Reading a nanobody interface with NapD

A phenylalanine sits on a helix of the chaperone NapD from Campylobacter ureolyticus, with a lysine next door and a glutamate one turn along. This mix of oily and charged surface is the target site for a 117-residue nanobody. Every structure and binding outcome here is computed, and none is measured.

Target sequence: MNISSLVVNLIDKNGLNLAIENLNKIKNCEVIAHQNNQIVVVLECESFDEQIKTFKEIECLENVKEACMVYNYEDSDVSLKQNFIDEVLNKELKAGVIKYSGNVKV

Starting nanobody: QLQLVESGGGLVQAGGSMRLSCAASGFSQDYVIGWHRQAPGKQRELVAKWASDLTSYDDSVKGRFTISRDNTKNTVYLQMNSLKVEDTAVYYCAAALLVGYYIERYWGQGTQVTVSS

Modelled complex:
Amino acid sequence: MNISSLVVNLIDKNGLNLAIENLNKIKNCEVIAHQNNQIVVVLECESFDEQIKTFKEIECLENVKEACMVYNYEDSDVSLKQNFIDEVLNKELKAGVIKYSGNVKV
Amino acid sequence: QLQLVESGGGLVQAGGSMRLSCAASGFSQDYVIGWHRQAPGKQRELVAKWASDLTSYDDSVKGRFTISRDNTKNTVYLQMNSLKVEDTAVYYCAAALLVGYYIERYWGQGTQVTVSS
């Protein structure tokens, strides 16, 4: 079980609602937050191959500029996914930062 | 070891066609290829993405540009039709890979495309 969080950067924030709908249709991908042109998703995949496939699907969605890895956690326990989601939301919302601002380039 | 090399750029008249190539050496088939362009004095912008049987295009090039891949040569192509002066730019090939828990991004050196009226 591989659990990770990505920030999905949109080209046009006016397409936010459609982008959220499209992201939620992707297997193993759940939208957990958004602000402006950025959407935070959590991926829960059984294998690295599924994670790569899901990453490729996200990157090639319309209106997606790029996806950036924010947090990653490898575990076989589903209950840890909820703790991971809560930790991501708590850190990002408490800091007032929804978008990833590290060294990931555009 | 991992390298992207663009080719195929040059001068073309408006309304013409051109095909760019991006030769990827050392890459597996688990990557996303993006074509980007940068016009003089402007920011680099995304043009098209390809990953396996998935494609996406910027609205400004939809219906005119097509991205495809030849797996036997590990090469991705950008076919550009109905070229406009506004398409003049340096075109860059970029790759994104999910390696374990990291996203690695690689860029080619770029190829100039000039569209004259």
């Amino acid at each position: 079980m591989n659990i990770s969080s990505l920030v999905v950067n949109l080209i046009d924030k006016n397409g936010l609602n459609l982008a959220i709908e499209n992201l939620n249709k992707i297997k193993n991908c759940e939208v957990i937050a958004h602000q402006n042109n950025q959407i935070v998703v959590v991926l829960e995949c059984e294998s690295f191959d599924e994670q790569i496939k899901t990453f490729k699907e996200i990157e090639c969605l319309e209106n997606v500029k790029e996806a950036c890895m924010v947090y990653n956690y490898e575990d076989s326990d589903v209950s840890l996914k909820q703790n991971f989601i809560d930790e991501v939301l708590n850190k990002e919302l408490k800091a007032g930062v929804i978008k990833y601002s590290g060294n990931v380039k555009v | 070891q991992l390298q992207l090399v663009e080719s195929g750029g040059g001068l073309v008249q408006a309304g013409g066609s051109m095909r760019l190539s991006c030769a990827a050496s050392g890459f597996s088939q688990d990557y996303v290829i993006g074509w980007h362009r940068q016009a003089p004095g402007k920011q680099r912008e995304l043009v098209a993405k390809w990953a396996s049987d998935l494609t996406s295009y910027d609205d400004s090039v939809k219906g005119r540009f097509t991205i495809s891949r030849d797996n036997t040569k590990n090469t991705v192509y950008l076919q550009m039709n109905s070229l406009k002066v506004e398409d003049t730019a340096v075109y860059y090939c970029a790759a994104a890979l999910l390696v374990g828990y990291y996203i690695e991004r690689y860029w080619g050196q770029g190829t100039q495309v000039t569209v004259s009226s």

Numbering runs sequentially along each chain, without an antibody scheme. Target residues are marked NapD, and all others belong to the nanobody, whose binding loops are CDR1, CDR2 and CDR3. Each candidate is made from, and compared with, the best design so far, called the baseline.

Q: May I ask whether D30Y is bad news for binding?

A: Yes, predicted binding is far weaker. D30 in CDR1 only grazes NapD I52 and K56, and with tyrosine there the nanobody cannot be placed reliably. The ring may be too bulky, or a negative charge near the lysine may matter more than the light contact suggests.

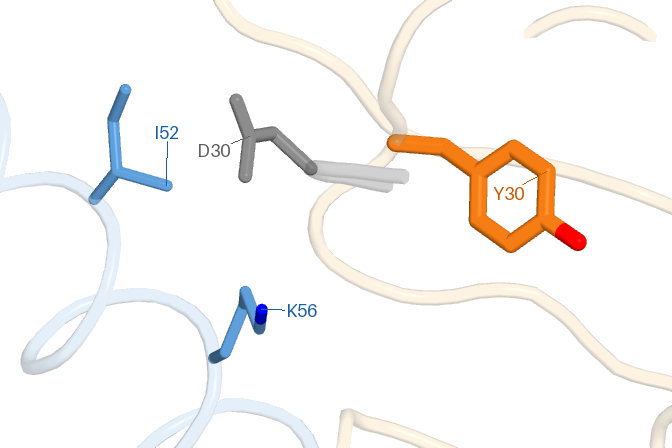
D30Y overlaid on the baseline pose near NapD I52 and K56, with the old side chain gray, the new one orange and target residues blue. Throughout, dashed lines are the polar contacts of just the one model drawn; the text counts only contacts that most of the models share.

Q: Would S52Q bind any differently from the baseline?

A: Yes, it is predicted to bind more weakly. S52 in CDR2 hydrogen-bonds to NapD K56, whereas the glutamine version has no dependable docked structure. Glutamine can also form hydrogen bonds, but it may be too long to make this one.

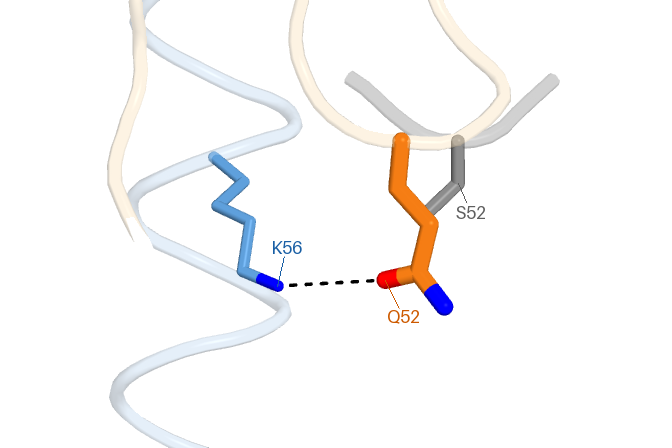
S52Q beside NapD K56.

Q: What is the impact of I33M on binding strength?

A: Computed strength is essentially unaffected. Neither isoleucine nor methionine at this CDR1 position keeps in touch with the target, and I33 stays.

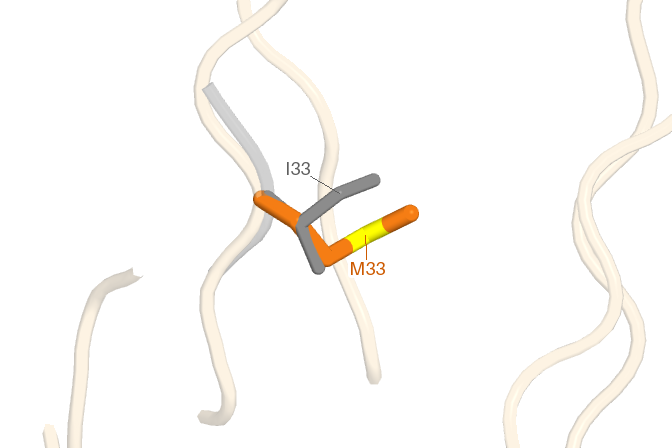
I33M, with no target residue near enough to draw.

Q: What's the verdict on S52D?

A: Favorable: stronger predicted binding. The hydrogen bond to NapD K56 becomes a salt bridge, a pairing of opposite charges. Set beside the glutamine result, this suggests that the lysine suits a short, acidic partner. S52D joins the baseline.

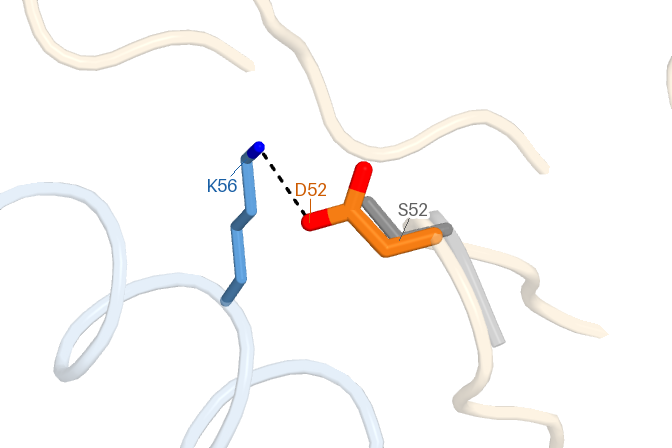
S52D beside NapD K56.

Q: Is R105N bad news for binding?

A: Yes, modelled binding falls sharply. R105 in CDR3 forms salt bridges with NapD E59 and E66 and hydrogen-bonds to the backbone of NapD A67, engaging both helix and strand. Asparagine lacks that charge and reach, which probably explains why no convincing complex emerges.

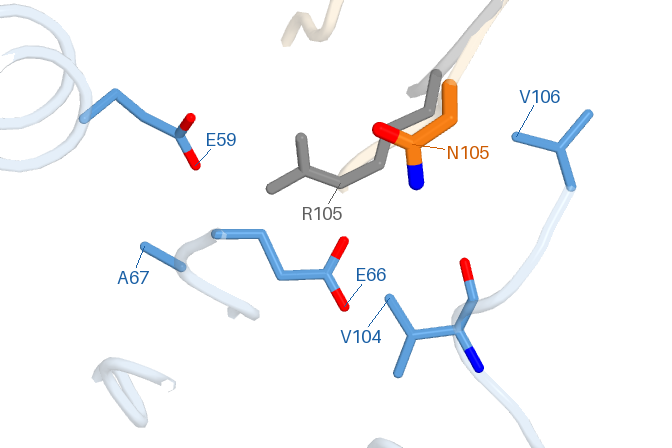
R105N overlaid on the baseline pose near NapD E59, E66 and A67.

Q: Would L54W/R105N change how the nanobody binds?

A: Yes, it is expected to bind far more weakly. L54 in CDR2 normally rests against NapD E57 and C60, but with both it and R105 replaced, the docking is uncertain. R105N alone already causes a large loss, so the tryptophan cannot be judged.

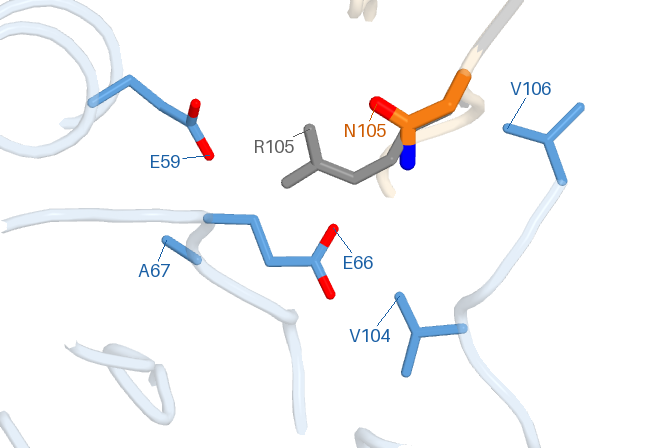
The R105N mutation of this pair, set on the baseline pose by NapD E59, E66 and A67.

Q: How does Y31D affect binding strength?

A: Predicted strength decreases. Y31 in CDR1 brushes NapD K56, while aspartate makes no lasting contact. Elsewhere, the nanobody's S56 trades a hydrogen bond to the NapD C60 backbone for simple packing, which may contribute. Adding an acid in the lysine's neighborhood is apparently not enough without the right geometry.

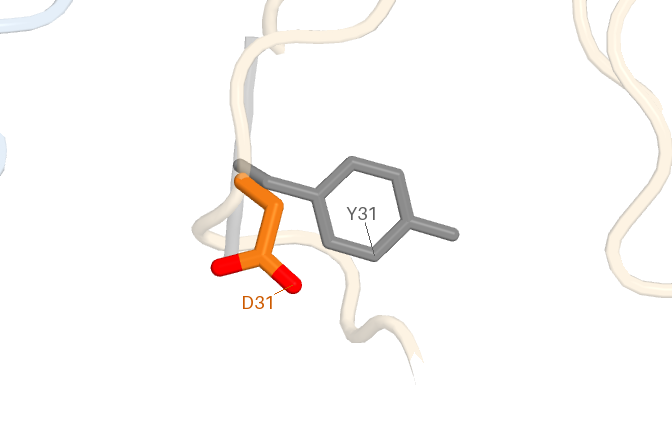
Y31D, with no target residue in drawing range.

Q: What's the verdict on Y102E/I103T?

A: Favorable: modelled binding is stronger. In CDR3, threonine keeps the packing of I103 against NapD F55, C68 and M69 and adds a hydrogen bond to that methionine's backbone. Branched like isoleucine but carrying a hydroxyl, it seems suited to a strand with backbone groups available. E102 lightly touches NapD M69, where Y102 has no stable contact. Neither mutation is tested alone, and both enter the baseline.

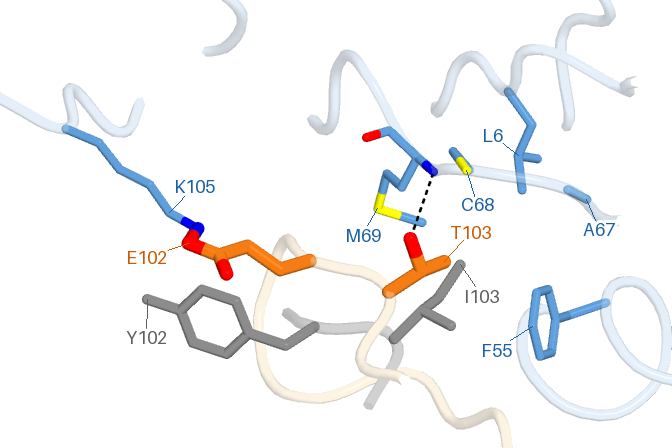
Y102E/I103T with NapD F55, C68 and M69.

Q: May I ask whether Y101N is bad news?

A: No, the prediction is neither good nor bad. Y101 in CDR3 lies against NapD N72 and hydrogen-bonds to NapD E74, while asparagine both touches and hydrogen-bonds to NapD N72. One polar contact seems to stand in for another, and the baseline keeps Y101.

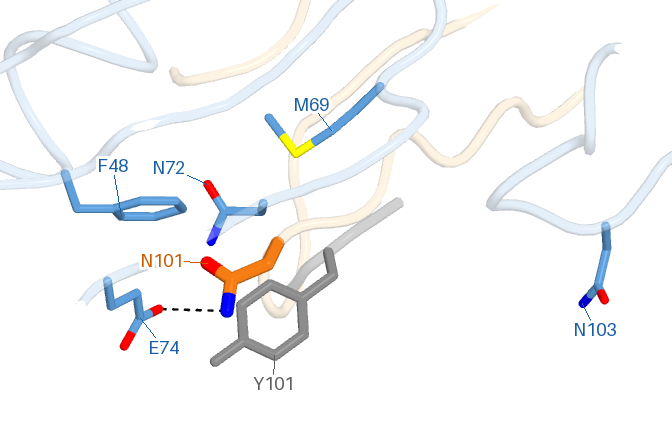
Y101N near NapD N72 and E74.

Q: Would E102R/R105D bind any differently from the baseline?

A: Yes, far more weakly, according to the prediction. Both charges are reversed, and no reliable binding arrangement is found. E102 only skims NapD M69, so the likelier cause is R105D, which would face NapD E59 and E66 with a like charge. An arginine at 102 does not make up for it.

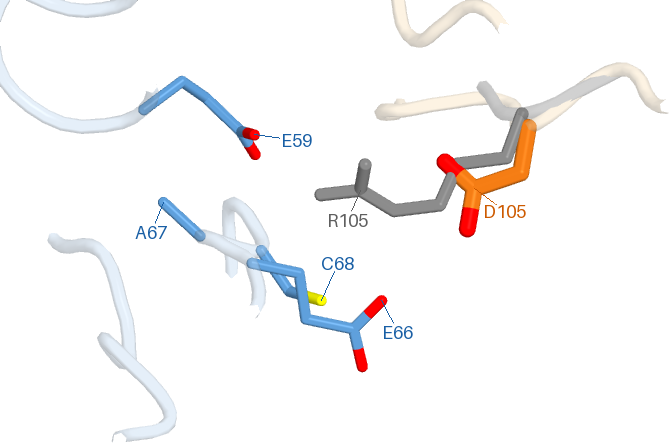
R105D overlaid on the baseline pose near NapD E59, E66 and A67.

Q: What does K49L/E102Y do to binding strength?

A: Computed strength decreases greatly. K49 in CDR2 makes a salt bridge with NapD E59 and hydrogen bonds to the backbone of NapD E59, V64 and K65. A leucine side chain can do none of this, and the candidate finds no clear position on the target. Earlier baselines dock with Y102, so suspicion falls mainly on K49L.

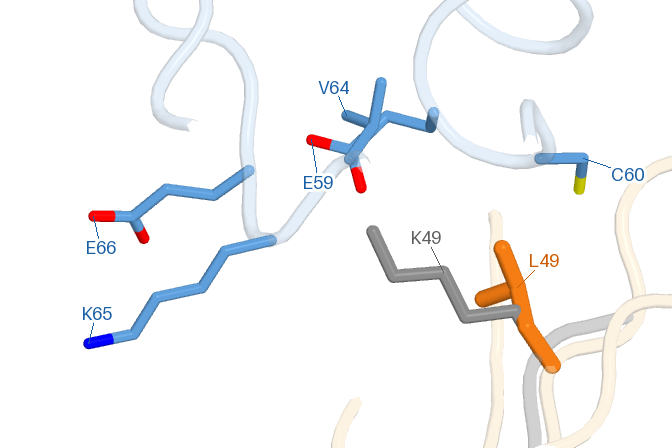
K49L set on the baseline pose among NapD E59, V64 and K65.

Q: What's the verdict on Q29D/L98H?

A: Favorable: binding is predicted to strengthen. Q29 in CDR1 has no regular partner, whereas D29 makes a backbone hydrogen bond with NapD K56. In CDR3, L98 lies against NapD F48, Q51, I52, F55 and M69. Histidine keeps NapD Q51 and F55 and reaches a strand, touching NapD L6 and hydrogen-bonding to NapD S4. A ring that both packs and bonds may suit this partly polar spot.

Other contacts shift too. Framework R44 gains a backbone hydrogen bond with NapD K65, S56 settles against NapD C60 and L97 against NapD I52, while Y101 leaves NapD N72. The credit cannot be divided, and both mutations are carried forward.

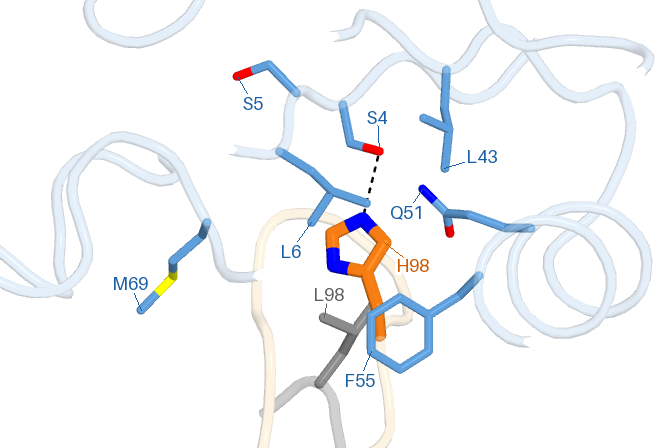
L98H among NapD S4, L6, Q51 and F55.

Q: Is L97Y/H98L bad news for binding?

A: Yes, expected binding is weaker. Returning to leucine at 98 preserves contact with the helix but gives up the hydrogen bond to NapD S4. Y97 merely grazes NapD F55, where L97 rests on NapD I52. V99 also loses NapD F48 and I52, and R44 loses its backbone bond. These losses appear to outweigh the new packing of Y101 against NapD N72 and E74, though either mutation could be responsible.

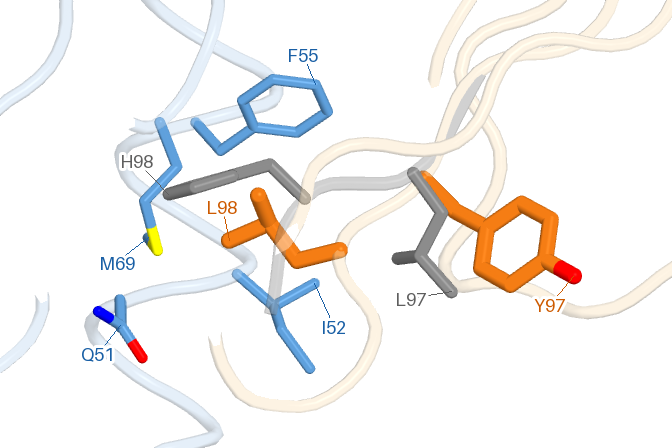
L97Y/H98L near NapD Q51, I52, F55 and M69, with the baseline laid onto the new pose.

Q: Would L54R/V99P change how the nanobody binds?

A: Yes, modelled binding is far weaker. L54 lies across NapD K56, E57 and C60, and V99 in CDR3 covers the hydrophobic NapD F48 and I52. The candidate yields no trustworthy complex to inspect. Arginine might be repelled by the lysine, proline might distort the loop, or both.

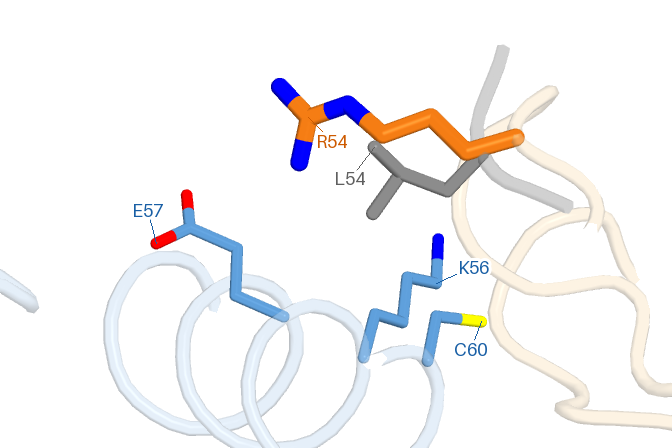
L54R overlaid on the baseline pose by NapD K56, E57 and C60.

Q: What is the impact of V99P/Y101S on binding strength?

A: Predicted strength drops steeply. The mutations replace the valine on NapD F48 and I52 and the tyrosine now touching NapD S4, leaving the placement unresolved. Position 101 tolerates asparagine in an earlier baseline, and both candidates with V99P fare badly. Proline, which restricts the backbone, is therefore the main suspect, although it is never tested alone.

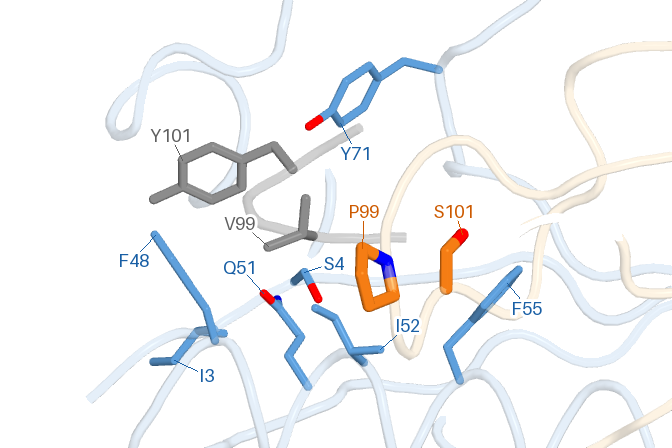
V99P/Y101S set on the baseline pose near NapD S4, F48 and I52.

Q: What's the verdict on V32Q/H98Y?

A: Unfavorable: much weaker computed binding. V32 in CDR1 nestles against NapD F55, K56 and E59, while H98 sits between helix and strand. Both replacements are larger and may crowd the interface, but without a credible docked model the cause stays open.

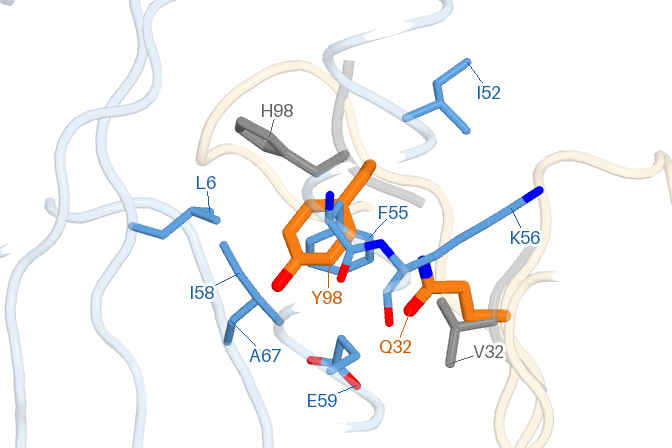
V32Q/H98Y overlaid on the baseline pose near NapD L6, F55, K56 and E59.

Q: May I ask whether L54E/G100D is bad news?

A: Yes, predicted binding is far weaker. Glutamate at 54 would put a negative charge beside NapD E57. G100 in CDR3 makes a backbone hydrogen bond with NapD Q51, perhaps using a conformation that aspartate adopts less easily. Either could explain why the model settles on no definite complex.

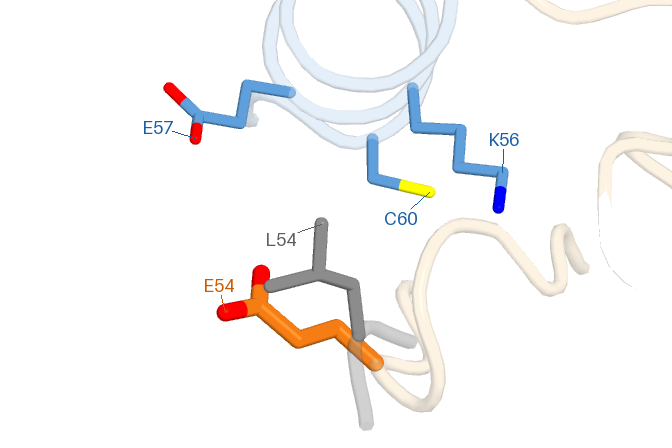
L54E set on the baseline pose by NapD K56, E57 and C60.

The best design overall carries Q29D/S52D/L98H/Y102E/I103T. It has a confidently modelled interface and is predicted to bind far better than the start.

Final nanobody: QLQLVESGGGLVQAGGSMRLSCAASGFSDDYVIGWHRQAPGKQRELVAKWADDLTSYDDSVKGRFTISRDNTKNTVYLQMNSLKVEDTAVYYCAAALHVGYETERYWGQGTQVTVSS

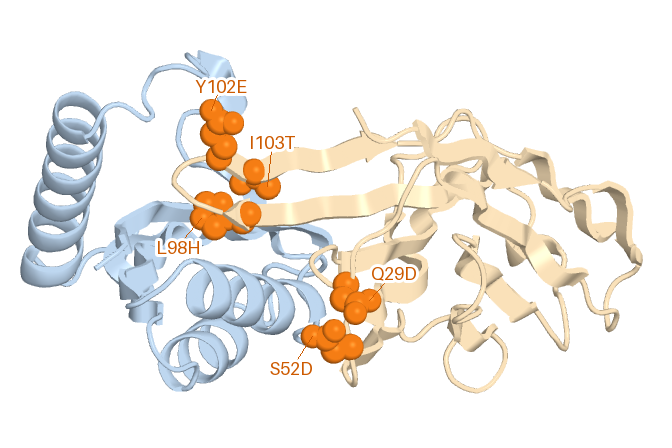
The whole final complex, with NapD pale blue, the nanobody pale orange and side chains that differ from the start as orange spheres.

For this target, the predictions favor precisely placed charges. Long, positive side chains at 49 and 105 pair with NapD E59, with R105 also reaching NapD E66, and both bond to the target's backbone. A short acid at 52 meets NapD K56.

Around NapD F55 and along its helix, they favor modest hydrophobic side chains such as V32, L54, L97 and V99. Where the helix meets the strands, they favor residues that both pack and hydrogen-bond, namely H98 and T103, although these gains come paired with D29 and E102 respectively.

The predictions argue against removing the positive charge at 105, and against tyrosine at 30, aspartate at 31 or glutamine at 52. On the less certain evidence of paired mutations, they also discourage losing K49, placing a charge at 54, enlarging 32, 97 or 98, and constraining CDR3 with proline at 99 or aspartate in place of G100.